Interviewer: What is the target, and where is its site?

Designer: It is a BspA family leucine-rich repeat surface protein from Helicobacter ailurogastricus, or possibly one domain of it. The site lies in loops near the start of the chain.

Interviewer: The target sequence is: HFNHDISSWDVSKVNSMKGMFSCGCKNFNQPLDKWDVSRVTNMWSMFQGCTNFNQPLNNWNVSKVNDMTYMFQGCTNFNQPLDKWDVSSVTDIGSMFAYCTNFNQPLNNWNVSRVTEMSQMFEGCTNFNQPLDKWDVSGVEEIFSMFEDCENFNQSLDNWNFEEVSDMRNMFKGCVALEVLPKWYDKDIEEDGDDD

The starting design, a 77-residue minibinder, is: DDEKEAYINFLAVLFANFGISEDVKQKFKDFLKGLSEEEWALLMDKDTVEALKKLNSSSGLTDDEFDAIIDLFDEQQ

Computed backbone of the complex, before any changes:
Amino acid sequence: HFNHDISSWDVSKVNSMKGMFSCGCKNFNQPLDKWDVSRVTNMWSMFQGCTNFNQPLNNWNVSKVNDMTYMFQGCTNFNQPLDKWDVSSVTDIGSMFAYCTNFNQPLNNWNVSRVTEMSQMFEGCTNFNQPLDKWDVSGVEEIFSMFEDCENFNQSLDNWNFEEVSDMRNMFKGCVALEVLPKWYDKDIEEDGDDD
Amino acid sequence: DDEKEAYINFLAVLFANFGISEDVKQKFKDFLKGLSEEEWALLMDKDTVEALKKLNSSSGLTDDEFDAIIDLFDEQQ
Repeated sequence: HFNHDISSWDVSKVNSMKGMFSCGCKNFNQPLDKWDVSRVTNMWSMFQGCTNFNQPLNNWNVSKVNDMTYMFQGCTNFNQPLDKWDVSSVTDIGSMFAYCTNFNQPLNNWNVSRVTEMSQMFEGCTNFNQPLDKWDVSGVEEIFSMFEDCENFNQSLDNWNFEEVSDMRNMFKGCVALEVLPKWYDKDIEEDGDDD
Repeated sequence: DDEKEAYINFLAVLFANFGISEDVKQKFKDFLKGLSEEEWALLMDKDTVEALKKLNSSSGLTDDEFDAIIDLFDEQQ
């Protein structure tokens, strides 16, 4: 076992944490809540594949981050609050929580108005069932498979309004608990809605 | 060895923020990947800087390159 306690390292001058823990270390689970990440702009794939990772991060200042694509993809144990994060500078969250099977935390207060890429954000989040009706998604360009296989998801998104989206394929494929598809989905989308 | 790979990747990402050349980073990564289990245990003991100084002869780094890496360890830890 060679996984060091890195919780005391001074990362306050770091600008990019792209892929920092993305080697798929299944045992990585070090406390990082004291890290000063306030200068970081890129967290692309930061914890991708860290299946055991489940440490508090809600006190991180992520206000300068632009890219969170794949950040927790495959973090099957991860279920920590992130509701205090200021994500208003983020443009890309594609697959951010893909296959985070335990994740079920409130995110409705996030300002996602600059996000253009939301594809697969919650793909495979089998426990996720939180309201997102306050999100402004009007600038989103890619949203395919956003809730694919979210088996517990049953929240209304009827008030979502899209201006830029060209691909909504499979958004709710496998959402077996979703009682009513959003009104905009059936009327405006051709690719599928096949929910077997 | 996944844990070794993760630690090596962590160091590579961290050091990329501080002006270490790609050549020096690759030499240091290769050095760490080549350590025996006993050498890894020494590196993971209490004083990483001292362990690195003892193991340096196999790194392929110049004295200046190695000193730059040691300085980053001192600053980050």

Designer: All structures and binding changes here are computed predictions, not observations. Each trial mutates the parent, meaning the best binder so far.

Interviewer: Is complex formation favoured or disfavoured by Glu3→Ala + Val13→Ile?

Designer: Strongly disfavoured, in the prediction. In the parent's first helix, Glu3 rests against target His1 and Phe2 and hydrogen-bonds to Asn27 and the Phe2 backbone, while Val13 touches target Met17 and Met20. Alanine gives up the polar group and isoleucine adds bulk. The variant has no reliable pose, and either could be responsible.

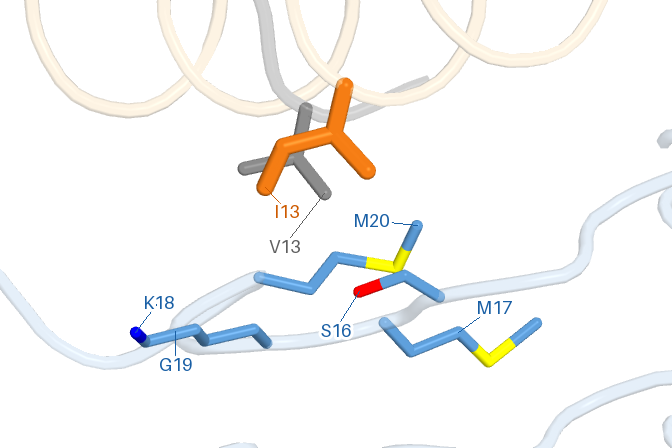
Val13→Ile near target Met17 and Met20, with the old side chain gray, the new one orange and target residues blue. In every panel, a dashed line is a polar contact in that particular model; the discussion ignores those that don't recur across predictions.

Interviewer: Would you expect Glu3→Ala + Gln76→Ala to destabilise the complex?

Designer: No, predicted stability stays about the same, so the parent stands. Binder Ala3 loses the hydrogen bonds but still meets target His1 and Phe2. In the fifth helix, Ala76 keeps the contact with target Trp9 and the backbone hydrogen bond to Asp10, which needs no long side chain.

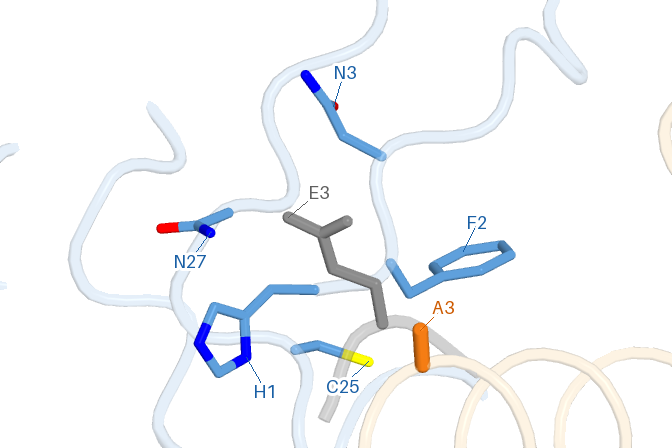
Glu3→Ala beside target His1, Phe2 and Asn27.

Interviewer: Does Asp2→Ser + Glu3→Ala + Val13→Ile weaken binding?

Designer: Yes, predicted binding falls sharply. Binder Asp2 has no steady contact to lose, and serine there fails to rescue the pair from the first trial. Again no dependable pose emerges.

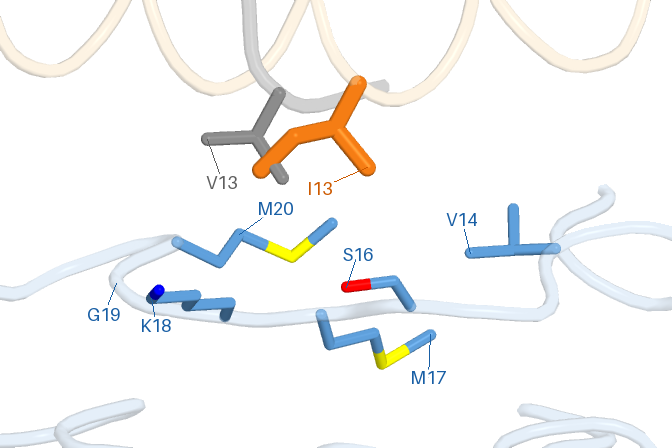
Val13→Ile with target Val14, Met17 and Met20.

Interviewer: True or false: the Val13→Ile + Gln76→Ala variant binds less tightly than the parent.

Designer: False; it is predicted to bind more tightly, and becomes the parent. Binder Ile13 keeps target Met20 but leaves Met17, Ala76 holds its contacts, and Leu14 gains target Val11. Binder Asn17 trades its contact with target Val14 and its bonds to the Asn15 and Ser16 backbone for a hydrogen bond to Asn15. Since Ile13 also appears in two poor variants, its effect seems to depend on the accompanying mutations.

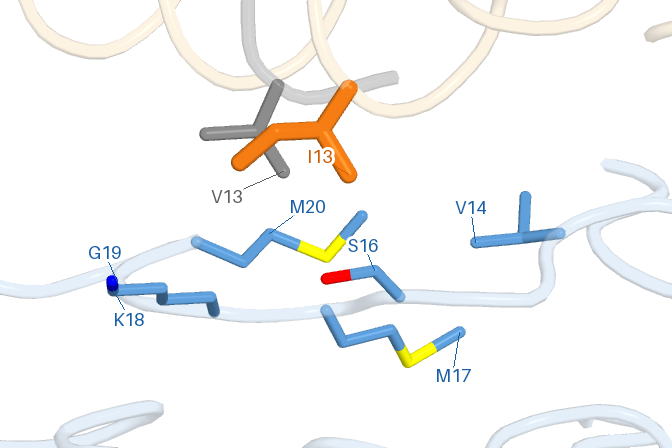
Val13→Ile beside target Ser16, Met17 and Met20.

Interviewer: If Ala6→Asp + Phe10→Pro were the only difference from the parent, would binding remain the same?

Designer: No, it is predicted to decrease greatly. Binder Ala6 touches target Phe2, and Phe10 nestles among target Ile6, Trp9, Met20, Phe21 and Trp35. Proline removes the aromatic ring and tends to break helices, while aspartate brings charge to a greasy surface. Either could explain the lack of a convincing pose.

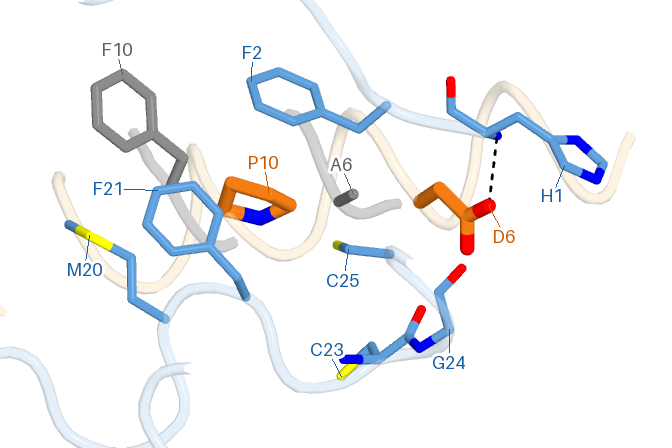
Ala6→Asp and Phe10→Pro near target Phe2, Met20 and Phe21.

Interviewer: Does Leu11→Ile + Phe18→Asp favour or disfavour complex formation?

Designer: It favours it in the model, and both mutations carry forward. Binder Ile11 lies against target Trp9, as leucine does. In the following loop, Phe18 touches target Lys13, whereas Asp18 has no steady partner. Aspartate may suit an exposed loop better, but the contacts don't explain the gain.

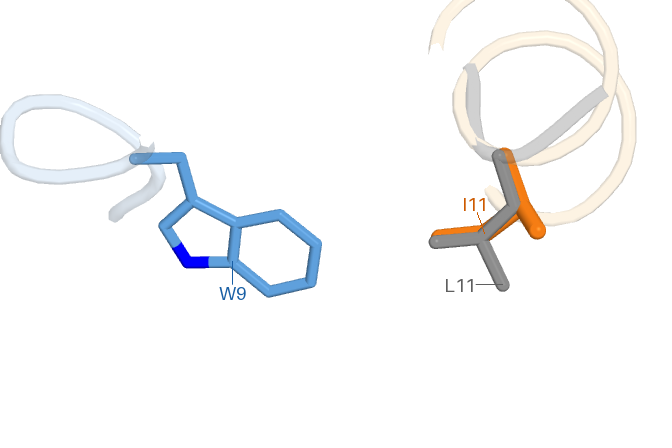
Leu11→Ile beside target Trp9.

Interviewer: Would you expect Glu5→Leu + Thr48→Arg to destabilise the complex?

Designer: Yes, it is predicted to be much less stable, with no clear placement. In the parent, first-helix Glu5 only grazes target Cys23, and loop residue Thr48 only brushes target Trp9. Arginine might crowd that tryptophan, but such faint contacts leave the cause unclear.

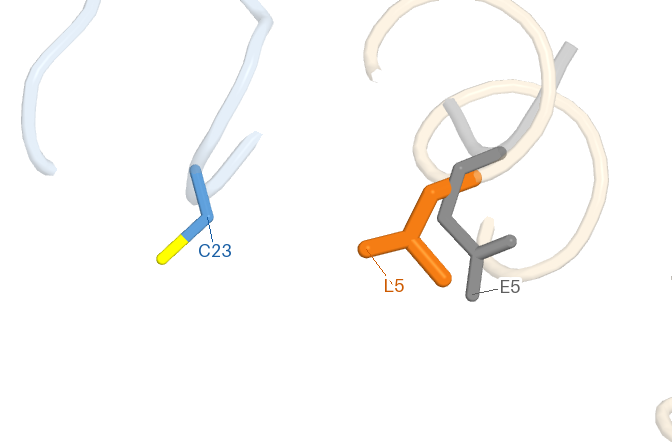
Glu5→Leu beside target Cys23.

Interviewer: Does Asp2→Tyr + Tyr7→Trp + Asn9→Leu weaken binding?

Designer: Yes, severely, by the prediction. In this parent, Asp2 touches target Gly24, Tyr7 lies on target Phe2 and His4, and Asn9 hydrogen-bonds to the backbone of target Gly19 and Met20. Leucine's side chain cannot make those bonds, and the larger rings may not fit. No trustworthy pose remains to check.

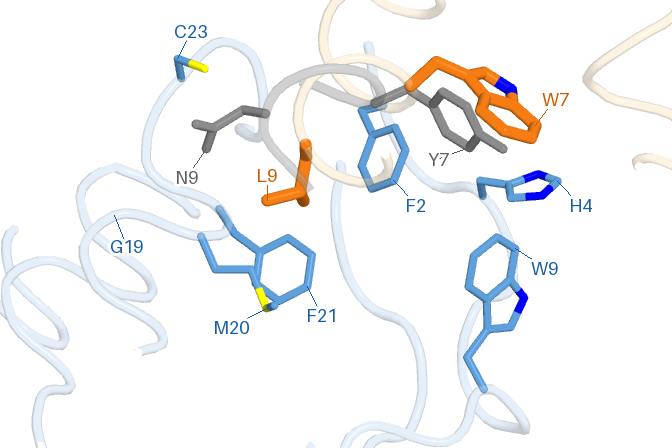
Asn9→Leu and Tyr7→Trp, overlaid on the earlier design's pose, near target Phe2, His4, Gly19 and Met20.

Interviewer: True or false: Phe10→Val + Asn17→His + Gln77→His binds less tightly than the parent.

Designer: True; modelled binding is far weaker, and the pose uncertain. Valine is probably too small for the hydrophobic cluster that binder Phe10 fills. The histidines may also disturb two binder loop contacts, Asn17 with target Asn15 and Gln77 with target Trp9.

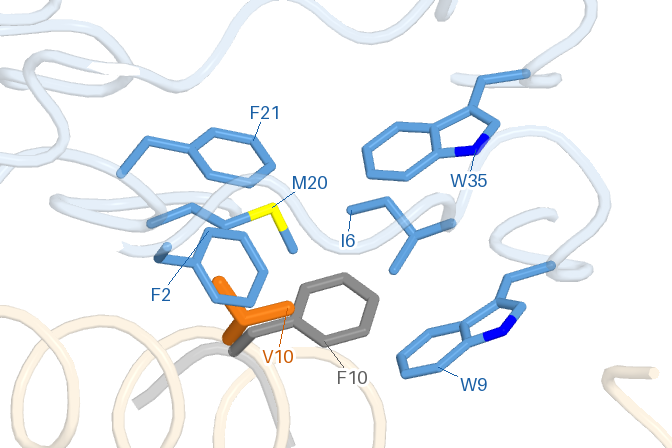
Phe10→Val among target Ile6, Trp9, Met20, Phe21 and Trp35.

Interviewer: If Asp2→Ser + Glu3→Ala were the only difference, would binding remain the same?

Designer: Yes, it is predicted to stay about level, and the parent is kept. Binder Ser2 only skims target His1, Cys23 and Gly24, while Ala3 keeps target Phe2 and adds His1. With Ile13 already present, this variant contains all the third trial's mutations, so their cost appears to depend on the background.

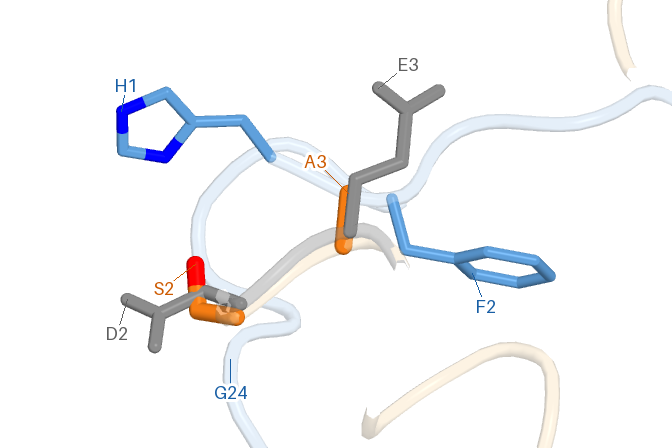
Asp2→Ser and Glu3→Ala near target His1, Phe2 and Gly24.

Interviewer: Is complex formation favoured or disfavoured by Glu3→Met + Gln77→Arg?

Designer: Heavily disfavoured, the model says, with no settled pose. The parent's Glu3 touches target Phe2, and its terminal Gln77 touches target Trp9. Alanine is tolerated at position 3 here, so losing the acid seems an unlikely cause. Methionine's bulk or arginine's charge is more plausible.

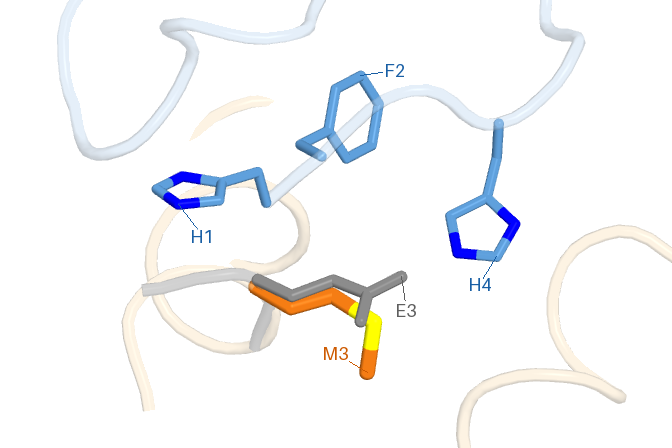
Glu3→Met beside target His1, Phe2 and His4.

Interviewer: Would you expect Met44→Asn + Ala76→Glu to destabilise the complex?

Designer: Yes, a large loss of stability is predicted, and the binder cannot be placed reliably. Its third-helix Met44 leans on target His4, which the shorter, polar asparagine may miss. Binder Ala76 shares a backbone hydrogen bond with target Asp10, so glutamate could bring like charges together.

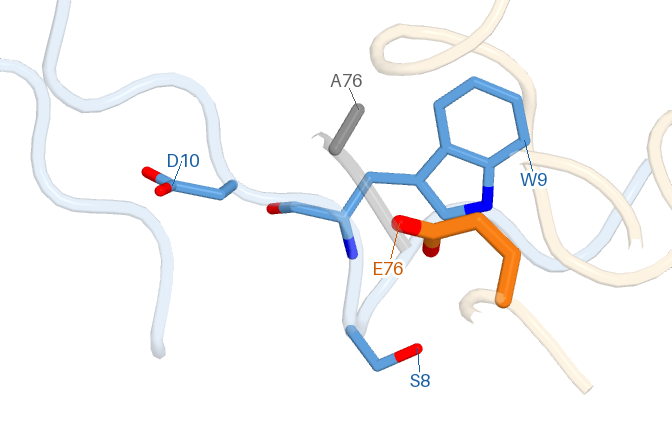
Ala76→Glu, overlaid on the earlier design's pose, near target Ser8, Trp9 and Asp10.

Interviewer: Does Asp2→Ile + Ala76→Asp weaken binding?

Designer: Yes, computed binding drops steeply, leaving no credible pose. Once more an acid would sit near target Asp10, which fits the idea of repulsion. But isoleucine also replaces a polar residue at the helix tip beside target Gly24, so position 76 isn't isolated.

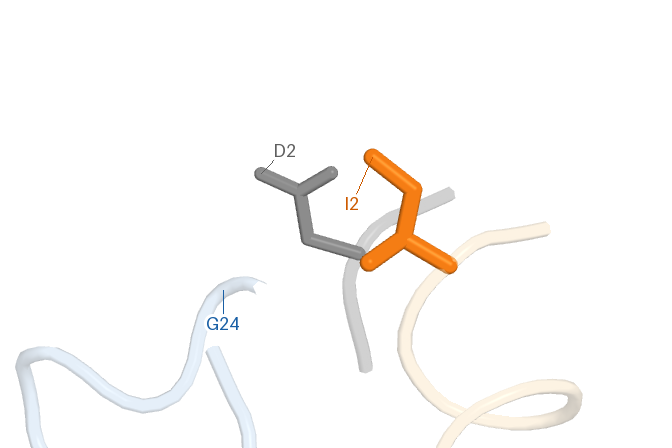
Asp2→Ile beside target Gly24.

Interviewer: True or false: Asp2→Ser + Glu3→Ala + Ala51→Asp binds less tightly than the parent.

Designer: False; tighter binding is predicted, and all three carry forward. Binder Ser2 and Ala3 make the same contacts as when that pair alone changes little, which points to Asp51. This fourth-helix position has no steady target contact before or after. However, binder Asp47 now hydrogen-bonds to target His4 and rests against it and Trp9. Asp51 may act indirectly, by repositioning the loop that holds Asp47.

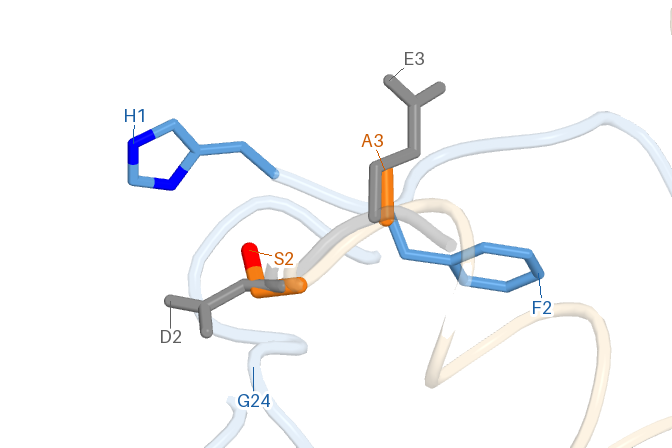
Asp2→Ser and Glu3→Ala with target His1, Phe2 and Gly24.

Interviewer: With Ala6→Arg + Glu75→Arg + Ala76→Leu as the only difference, would binding remain the same?

Designer: No, it is expected to fall a long way, with no well-defined pose. Binder Ala6 sits against target Phe2 and Ala76 against target Trp9, where larger side chains may clash. Binder Glu75 hardly reaches target Asp10, and any attraction arginine offers there seems not to compensate.

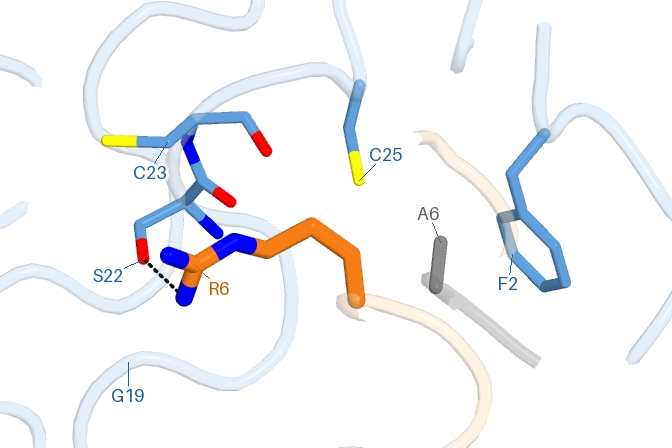
Ala6→Arg near target Phe2, Cys23 and Cys25.

Interviewer: Does Ala3→Ile + Asn17→Gly favour or disfavour complex formation?

Designer: It strongly disfavours it in the prediction, and the pose becomes doubtful. Branched isoleucine may fit poorly where binder Ala3 meets target His1 and Phe2. Glycine removes the side chain that bonds to target Asn15 and may loosen the binder's loop.

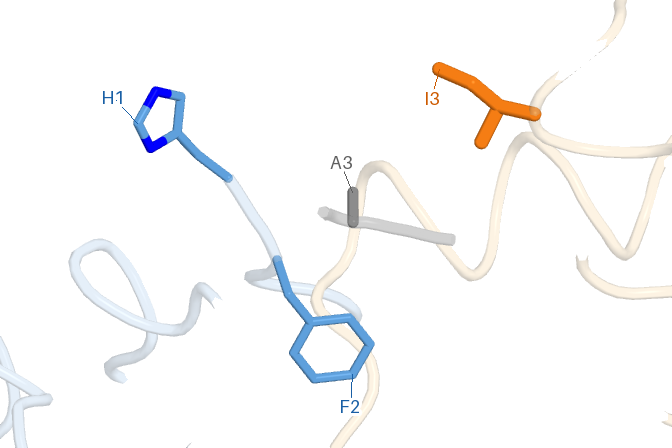
Ala3→Ile, overlaid on the earlier design's pose, beside target His1 and Phe2.

Interviewer: Would you expect Phe10→His + Ile13→Val + Leu14→Gln to destabilise the complex?

Designer: Yes, the modelled complex is greatly destabilised and has no reliable arrangement. Histidine puts polarity into the cluster around binder Phe10, glutamine does likewise where Leu14 meets target Trp9 and Val11, and valine offers less surface to target Met20. Together they probably erode the helix's hydrophobic face.

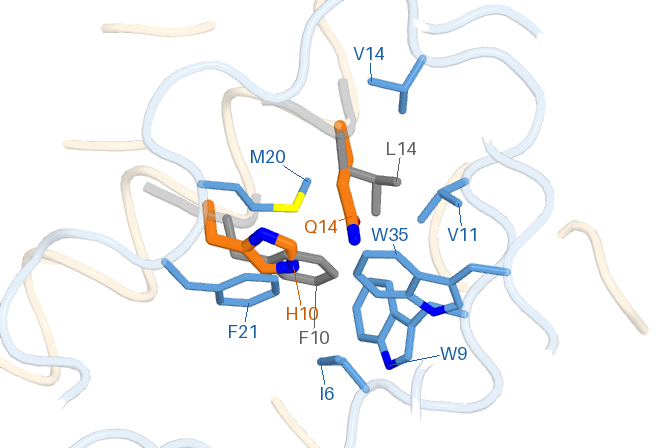
Phe10→His and Leu14→Gln, overlaid on the earlier design's pose, near target Trp9, Val11, Met20 and Phe21.

Interviewer: Does Phe10→Leu + Asp47→Ser weaken binding?

Designer: Yes, predicted binding is far weaker, without a convincing pose. Leucine is hydrophobic but lacks phenylalanine's broad ring, and serine may be too short to keep binder Asp47's hold on target His4 and Trp9. The two effects can't be separated.

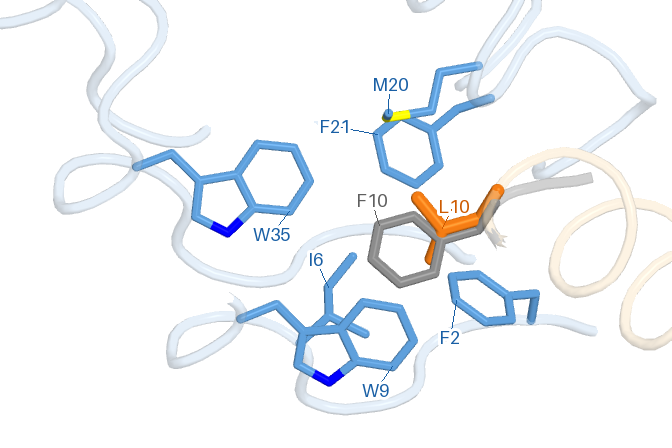
Phe10→Leu among target Ile6, Trp9, Met20, Phe21 and Trp35.

Interviewer: Which design is best overall?

Designer: The one carrying Asp2→Ser + Glu3→Ala + Leu11→Ile + Val13→Ile + Phe18→Asp + Ala51→Asp + Gln76→Ala. It is predicted to bind far better than the start, with a confidently modelled interface.

Its sequence is: DSAKEAYINFIAILFANDGISEDVKQKFKDFLKGLSEEEWALLMDKDTVEDLKKLNSSSGLTDDEFDAIIDLFDEAQ

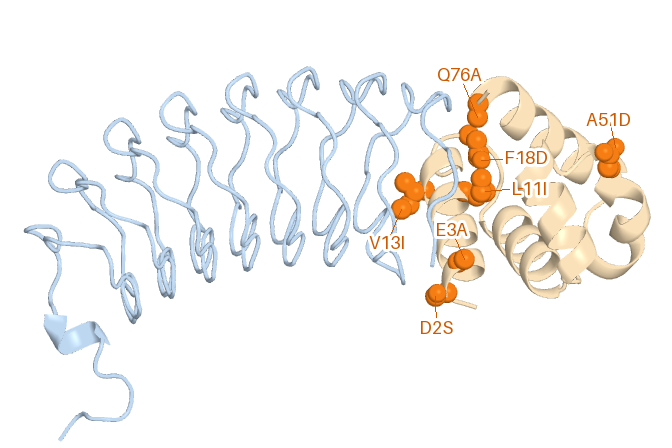
The whole final complex, with the target pale blue, the binder pale orange and side chains that differ from the start as orange spheres.

Interviewer: What does this target want from a binder?

Designer: The predictions favour a hydrophobic face on the first helix. Binder Phe10 fills the cluster of target Ile6, Trp9, Met20, Phe21 and Trp35, flanked by aliphatic Ile11, Ile13 and Leu14, while binder Tyr7 covers target Phe2 and His4. Binder Met44 also meets that histidine, and Phe73 and Gln77 help surround target Trp9.

Around this core they favour hydrogen bonds: binder Asn9 to the backbone of target Gly19 and Met20, Asn17 to target Asn15, and Asp47 to target His4, apparently helped by binder Asp51. Alanine suits binder positions 3, 6 and 76, the last bonding to target Asp10 through its backbone.

They argue against replacing Phe10, removing those hydrogen-bonding side chains, or putting bulk or charge at positions 6 and 76. Each of those mutations comes with others, so these cautions are inferences from combinations.